# A nanobody against a Cupriavidus immunity protein

Target, immunity protein 45 of a polymorphic toxin system (possibly one domain): MMKIRKLLDIRERSIRYGSVFRVLGKWPYEPLVDFLLVYSPGCDRKSNLVVSTGHKAGLIMERLPLESSLEHGANGISTKWAISNWDEWIYPDCPIEDVFVID

Starting nanobody: EVQLVESGGGVVQPGGSLRLSCVASRITSSINAMAWYRQTPGNQRDWLATISSRGSTYYADSVKGRFTVSRDNAKNTVYLQMNSLRPEDTALYYCRDFYYNYWGQGTLVTVSS

The predicted pose of the binder on its target:
């Protein structure tokens, strides 16, 4: 069963691949847009965010740095990293308090 | 469970104004980002406006400059001020918790001479 929670309320150490960041979008995205967290083997930045809703679906919106990954948890990205780096690396147009995660 | 109740709909002449309210109840915390939609018979609900938790506002092109969304967090209420109303604004208006897919029952706005 999928859960929807504020990013800031997540207590787990990691956000797993296959999770969705649901955010308030600005043009060219729809007013509500989803970014799917995916694993991309074979490159330095293995954790990527892909637009999964709307007219931009399929676009790689960001390739996350190696620091986003937990050392032994290859199943996703660090929750602490995602919160601390939302504005620099992910999507500053949506304030972090308006970011939700579906997993 | 959160309940959303819209009010303020009615009959108004073209060029007129109405203010819609959406009251959220059974909330354990403050309301999240909220959105207004409208629906005409036989059509999907159309997004009109969003207000973020911090009060930032976003509008569909069809209503930009005529409609204003606002919030009063102390009352858990979101408003839609509708000015310069046109016959094509006739619709059932809904508010929505934008993330959890909670909808109100709708309030009817009729713009007719």
């Amino acid at each position: 069963m999928m859960k929807i929670r504020k990013l800031l309320d997540i207590r787990e150490r990691s956000i797993r691949y296959g999770s969705v960041f649901r955010v308030l979008g600005k043009w060219p995205y729809e007013p509500l847009v989803d970014f799917l967290l995916v694993y991309s083997p074979g490159c330095d930045r293995k954790s990527n965010l892909v637009v999964s809703t709307g007219h931009k679906a399929g676009l790689i919106m960001e390739r996350l740095p190696l620091e986003s990954s937990l050392e032994h948890g290859a199943n996703g990205i660090s929750t602490k990293w995602a919160i601390s780096n939302w504005d620099e690396w992910i999507y500053p147009d949506c304030p972090i308090e308006d970011v939700f995660v579906i997993d | 469970e959160v309940q959303l109740v819209e009010s303020g709909g009615g009959v108004v002449q073209p060029g007129g104004s109405l203010r819609l309210s959406c009251v959220a109840s059974r909330i354990t915390s403050s309301i999240n980002a909220m959105a207004w939609y409208r629906q005409t018979p036989g059509n999907q609900r159309d997004w009109l406006a969003t207000i973020s938790s911090r009060g930032s506002t976003y509008y569909a092109d069809s209503v930009k400059g005529r409609f204003t969304v606002s919030r009063d967090n102390a009352k858990n209420t979101v408003y839609l001020q509708m000015n310069s109303l046109r016959p094509e604004d006739t619709a059932l208006y809904y508010c929505r918790d934008f993330y959890y897919n909670y909808w109100g029952q709708g309030t009817l706005v009729t713009v007719s001479s």

The target's site combines nonpolar strand residues (I4, L24, L32, F100) with basic ones (K6, R22). Its loops contribute K26, P31 and D93, and acidic E97 and D98 are helical. Numbering runs sequentially along each chain, without an antibody scheme. All structures and binding outcomes here are computational estimates, and none has been measured.

## CDR3 and the surrounding loops

The first candidate makes two CDR3 mutations, F98N and Y100V. Binder F98 rests against target L24, P31 and L32, and binder Y100 against target I4 and F100. Predicted binding is greatly reduced, and no reliable complex emerges. Removing two rings probably costs too much nonpolar contact, though neither mutation is isolated.

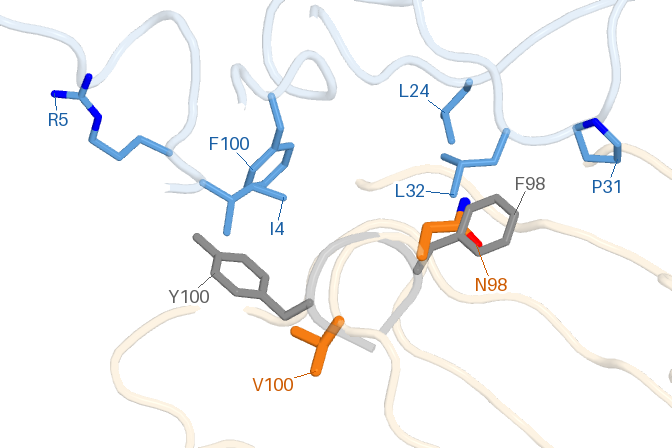
F98N and Y100V near target I4, L24, P31, L32 and F100, with old side chains gray, new ones orange and target residues blue. Throughout, dashed lines are the polar contacts of just the one model drawn; the text goes by what most predictions agree on, which may be fewer bonds.

F98I changes only the ring that covers target L24, P31 and L32. It ranks worse than the starting design. Isoleucine keeps L24 and L32 but loses P31, suggesting that shape matters here as well as hydrophobicity.

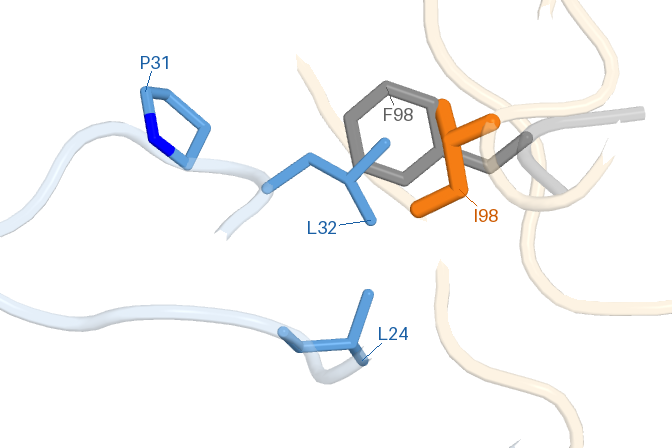
F98I beside target L24, P31 and L32.

In CDR1, N32Y replaces an asparagine lying against target F100. The mutation is predicted to be deleterious. Tyrosine adds contact with target K6, but binder Y99 loses target L32 and binder Y100 loses target F100. The larger residue may unsettle CDR3.

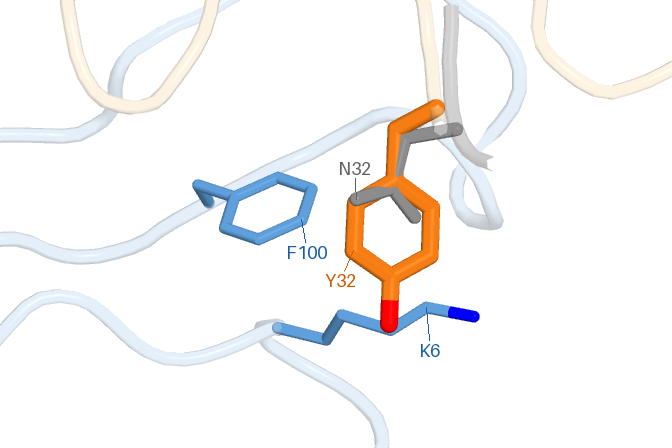
N32Y beside target K6 and F100.

S53G and R54F alter CDR2, where S53 hydrogen-bonds to target D98 through both backbone and side chain, and R54 forms a salt bridge with target E97. This candidate is far inferior by the score and cannot be placed with confidence. Losing both a hydroxyl and a positive charge plausibly leaves the acidic pair poorly matched.

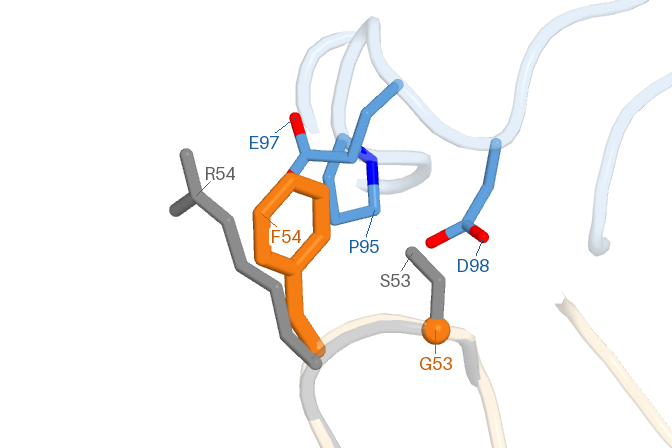
S53G and R54F overlaid on the earlier pose, near target P95, E97 and D98.

Next come T50S and F98L. Binder T50 only grazes target L24 and P31, while F98 covers both and L32. The pair ranks far worse, with no dependable binding geometry. Trimming two side chains over one patch may leave it underfilled.

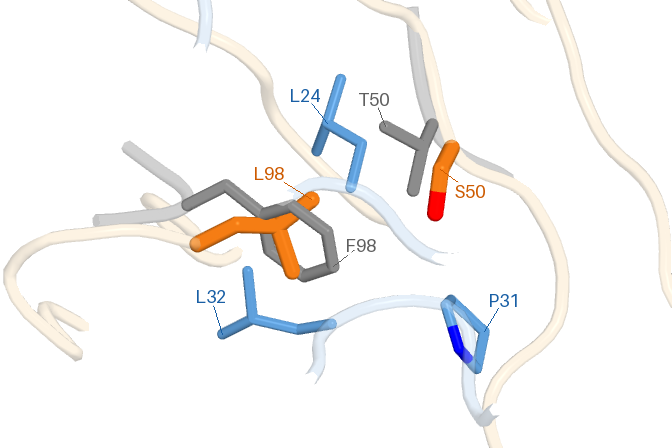
T50S and F98L near target L24, P31 and L32.

Another candidate pairs F98L, at the same patch, with S52N, whose serine brushes target L24 and D98. Predicted binding is essentially unchanged, and the starting design remains the current lead. Binder L98 meets target L24 and L32 only lightly, N52 stays marginal, and R54 gains contact with target P95. Leucine can evidently be tolerated at 98, depending on its neighbours.

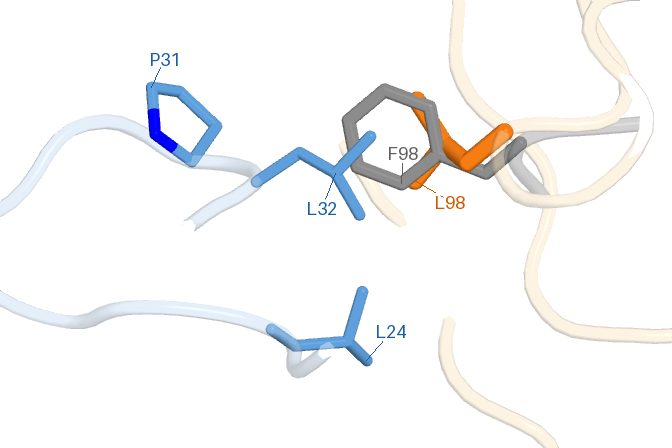
F98L beside target L24, P31 and L32.

Y99S and Y100D replace adjacent CDR3 tyrosines. Binder Y99 touches target R22, L24, L32, D98 and F100 and hydrogen-bonds to the D98 backbone, while binder Y100 meets target I4 and F100. Predicted binding is reduced, and the placement is uncertain. Small polar residues are probably poor cover for this largely nonpolar surface.

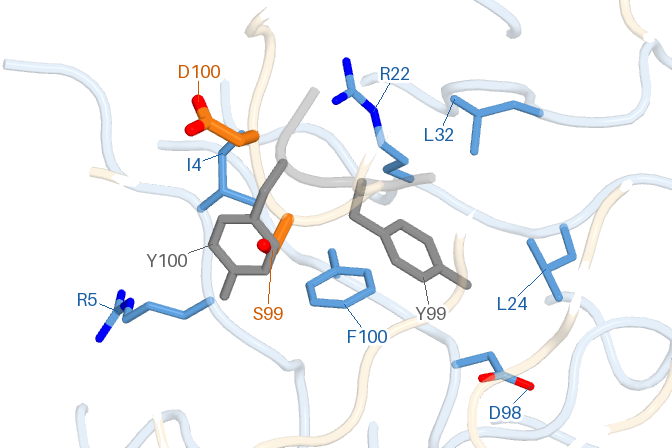
Y99S and Y100D near target I4, R22, L24, L32, D98 and F100.

S29G changes a CDR1 serine that has no consistent contact with the target. It is predicted to be beneficial and becomes the current lead. Glycine makes no steady contact either, so the contacts do not explain the gain, although extra backbone freedom might help the loop settle.

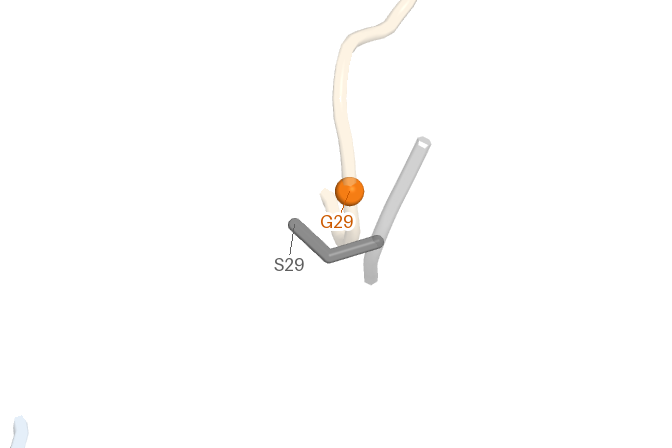
S29G, with no target residue close enough to be drawn.

## CDR3 over the target's strands

In the current lead, binder Y99 lies against target R22, L24, L32 and F100 and retains its hydrogen bond to the D98 backbone. Changing it to leucine, Y99L, ranks far worse and yields no trustworthy complex. Leucine lacks tyrosine's reach and hydroxyl, and apparently offers nothing in exchange.

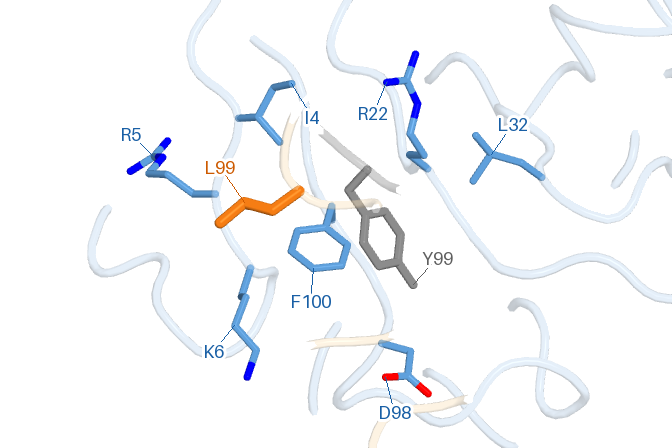
Y99L near target R22, L32, D98 and F100.

Y99I replaces that same ring and hydroxyl with a beta-branched side chain. The result is inferior to the current lead by the score. Binder I99 touches target F100 and forms a backbone hydrogen bond with R22, but gives up L24, L32 and D98, while binder Y100 loses target F100. The new bond seems insufficient to offset those losses.

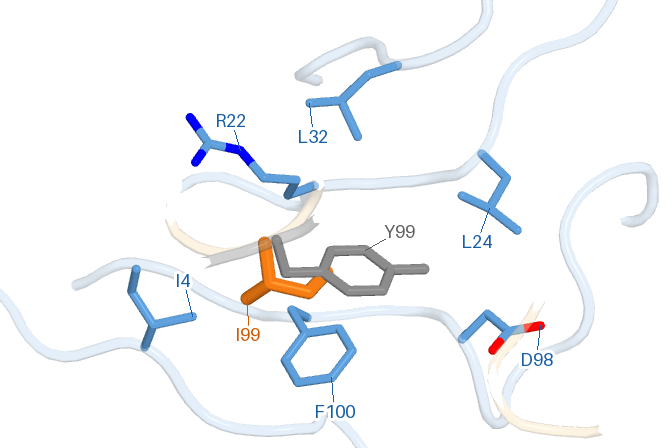
Y99I near target R22, L24, L32, D98 and F100.

F98L and Y99I together replace both rings that contact target L24 and L32. Predicted binding is greatly improved, making this the current lead. Binder L98 covers target L24 and P31, I99 again engages R22 and F100, and binder R96 and N101 now reach target L32. Binder N32 and Y100 lose target F100, and S53 loses its backbone bond to target D98.

Since Y99I alone is unfavourable on the same lead, its effect depends on position 98. The two smaller residues may let CDR3 reseat so that other side chains cover target L32.

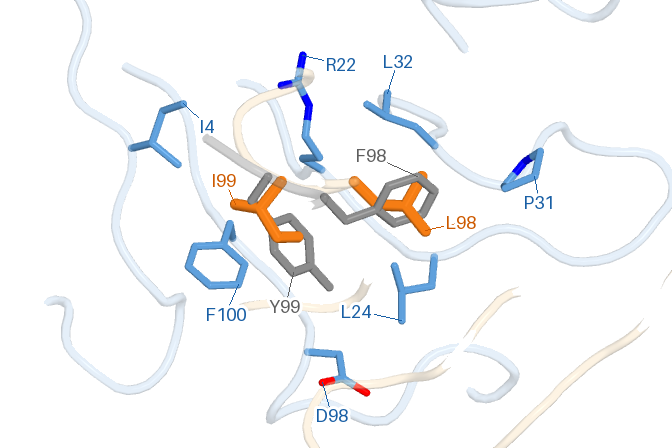
F98L and Y99I near target R22, L24, P31, L32 and F100.

I99Y and N101D restore the tyrosine and introduce an acid. Before the change, binder I99 engages target R22 and F100, and N101 touches target L32. The combination is predicted to be strongly deleterious, with no well-defined pose. Tyrosine may undo the new loop arrangement, or aspartate may sit badly against leucine; this candidate cannot separate the two.

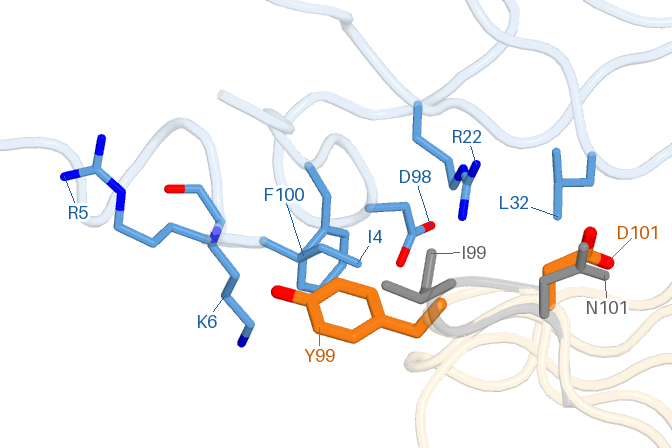
I99Y and N101D overlaid on the earlier pose, near target R22, L32, D98 and F100.

## Around target L24 and the acidic helix

A33L enlarges a CDR1 alanine that sits against target L24. It ranks far worse, and the binder finds no convincing position. There is probably too little room for leucine, even though its chemistry matches.

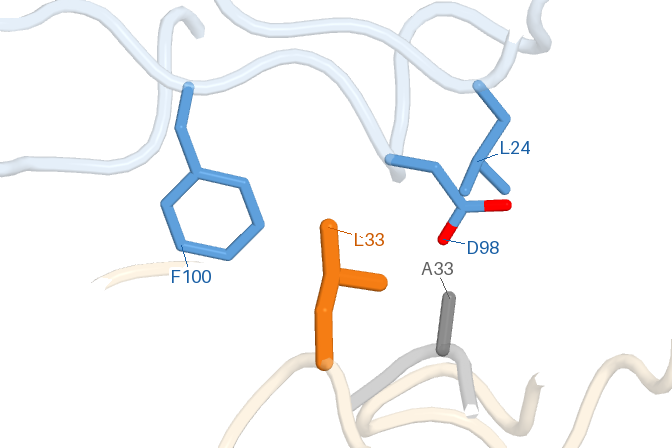
A33L near target L24, D98 and F100.

A33G removes that alanine's methyl from beside target L24, while S52T adds one to the serine skimming target L24 and D98. The candidate is superior by the score and becomes the current lead. Binder T52 now rests on target L24, with G33 only just reaching L24 and D98. Binder N32 regains target F100, and S53 recovers its backbone bond to target D98. Shifting bulk from CDR1 to CDR2 may allow a closer fit, but neither mutation can be credited alone.

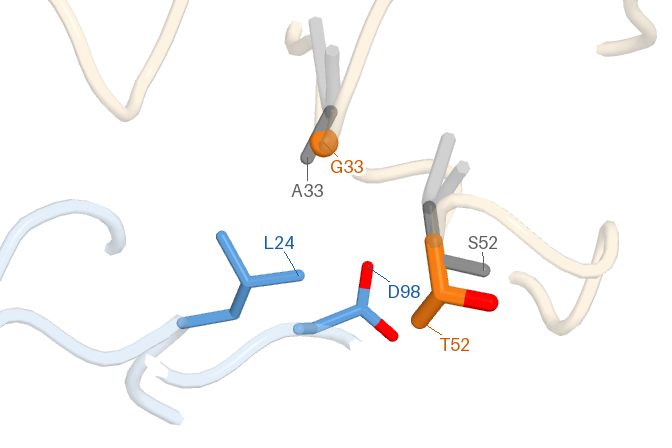
A33G and S52T beside target L24 and D98.

S53W puts a large ring in place of the serine that hydrogen-bonds to target D98 through backbone and hydroxyl. Predicted binding is sharply reduced, leaving no reliable pose. Tryptophan removes the hydroxyl and likely crowds the backbone bond too.

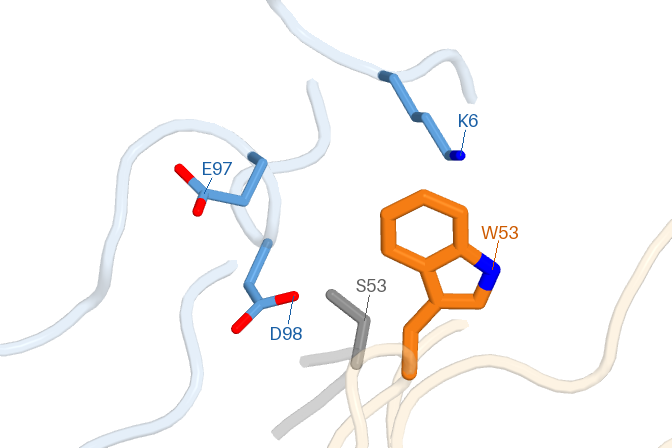
S53W near target K6, E97 and D98.

R54K exchanges the arginine salt-bridged to target E97 for another basic residue. It is predicted to be roughly neutral, so the current lead keeps arginine. Lysine still lies against E97, without the salt bridge, suggesting that a long, positive side chain nearby is enough.

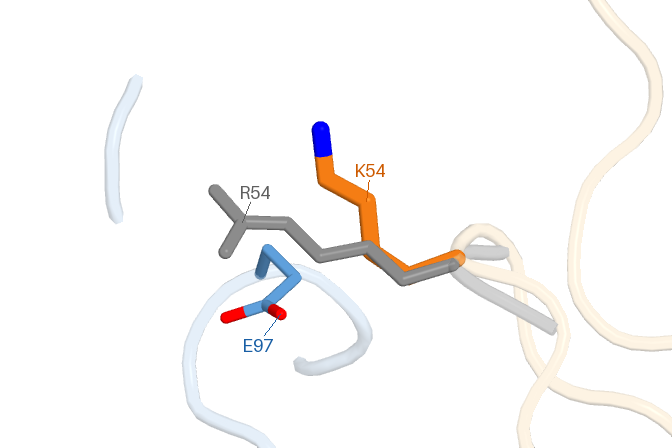
R54K beside target E97.

## The nonpolar patch under CDR3

L98R introduces a charge where binder leucine covers target L24 and P31. It ranks far worse than the current lead, and its placement is unreliable. Burying a long, charged side chain against this nonpolar patch is probably costly.

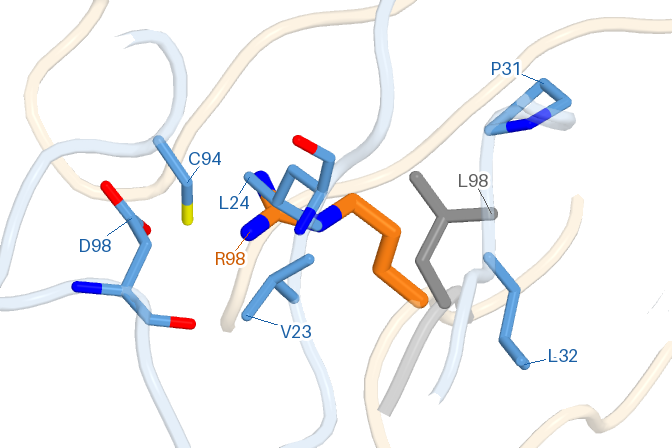
L98R overlaid on the earlier pose, near target L24, P31, L32 and D98.

## What the predictions favor

The best design carries S29G, A33G, S52T, F98L and Y99I. It ranks far better than the start, and its interface is predicted with confidence.

Final nanobody: EVQLVESGGGVVQPGGSLRLSCVASRITGSINGMAWYRQTPGNQRDWLATITSRGSTYYADSVKGRFTVSRDNAKNTVYLQMNSLRPEDTALYYCRDLIYNYWGQGTLVTVSS

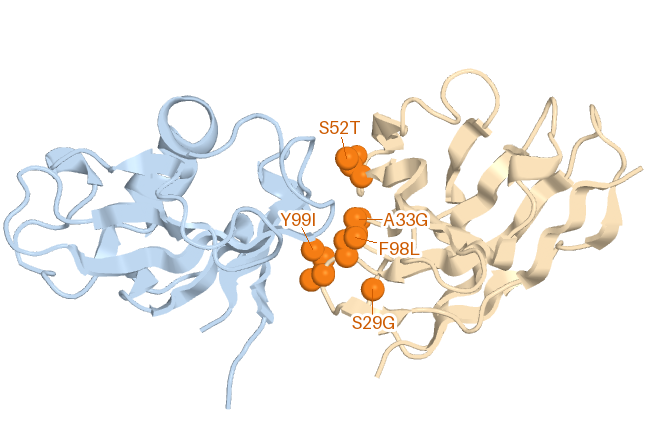
The final complex, with the target pale blue, the binder pale orange and side chains that differ from the start as orange spheres.

The predictions favor close-fitting nonpolar cover for target L24 and P31, supplied by binder L98, T52 and framework W47. Binder L98 and I99 are best kept as a pair, with I99 touching target F100 and bonding through its backbone to R22. Around them, binder R96 and N101 meet target L32, Y100 meets I4, N32 meets F100 and Y58 meets K26, though their separate contributions are unresolved.

At the target's acidic helix, the models favor a small hydrogen-bonding residue at binder 53 for D98, and arginine or lysine at 54 for E97. Glycine is preferred at binder 29, and at 33 when accompanied by T52. The predictions argue against bulky residues at binder 32, 33 and 53, a positive charge at 98, and replacing Y99 while F98 remains.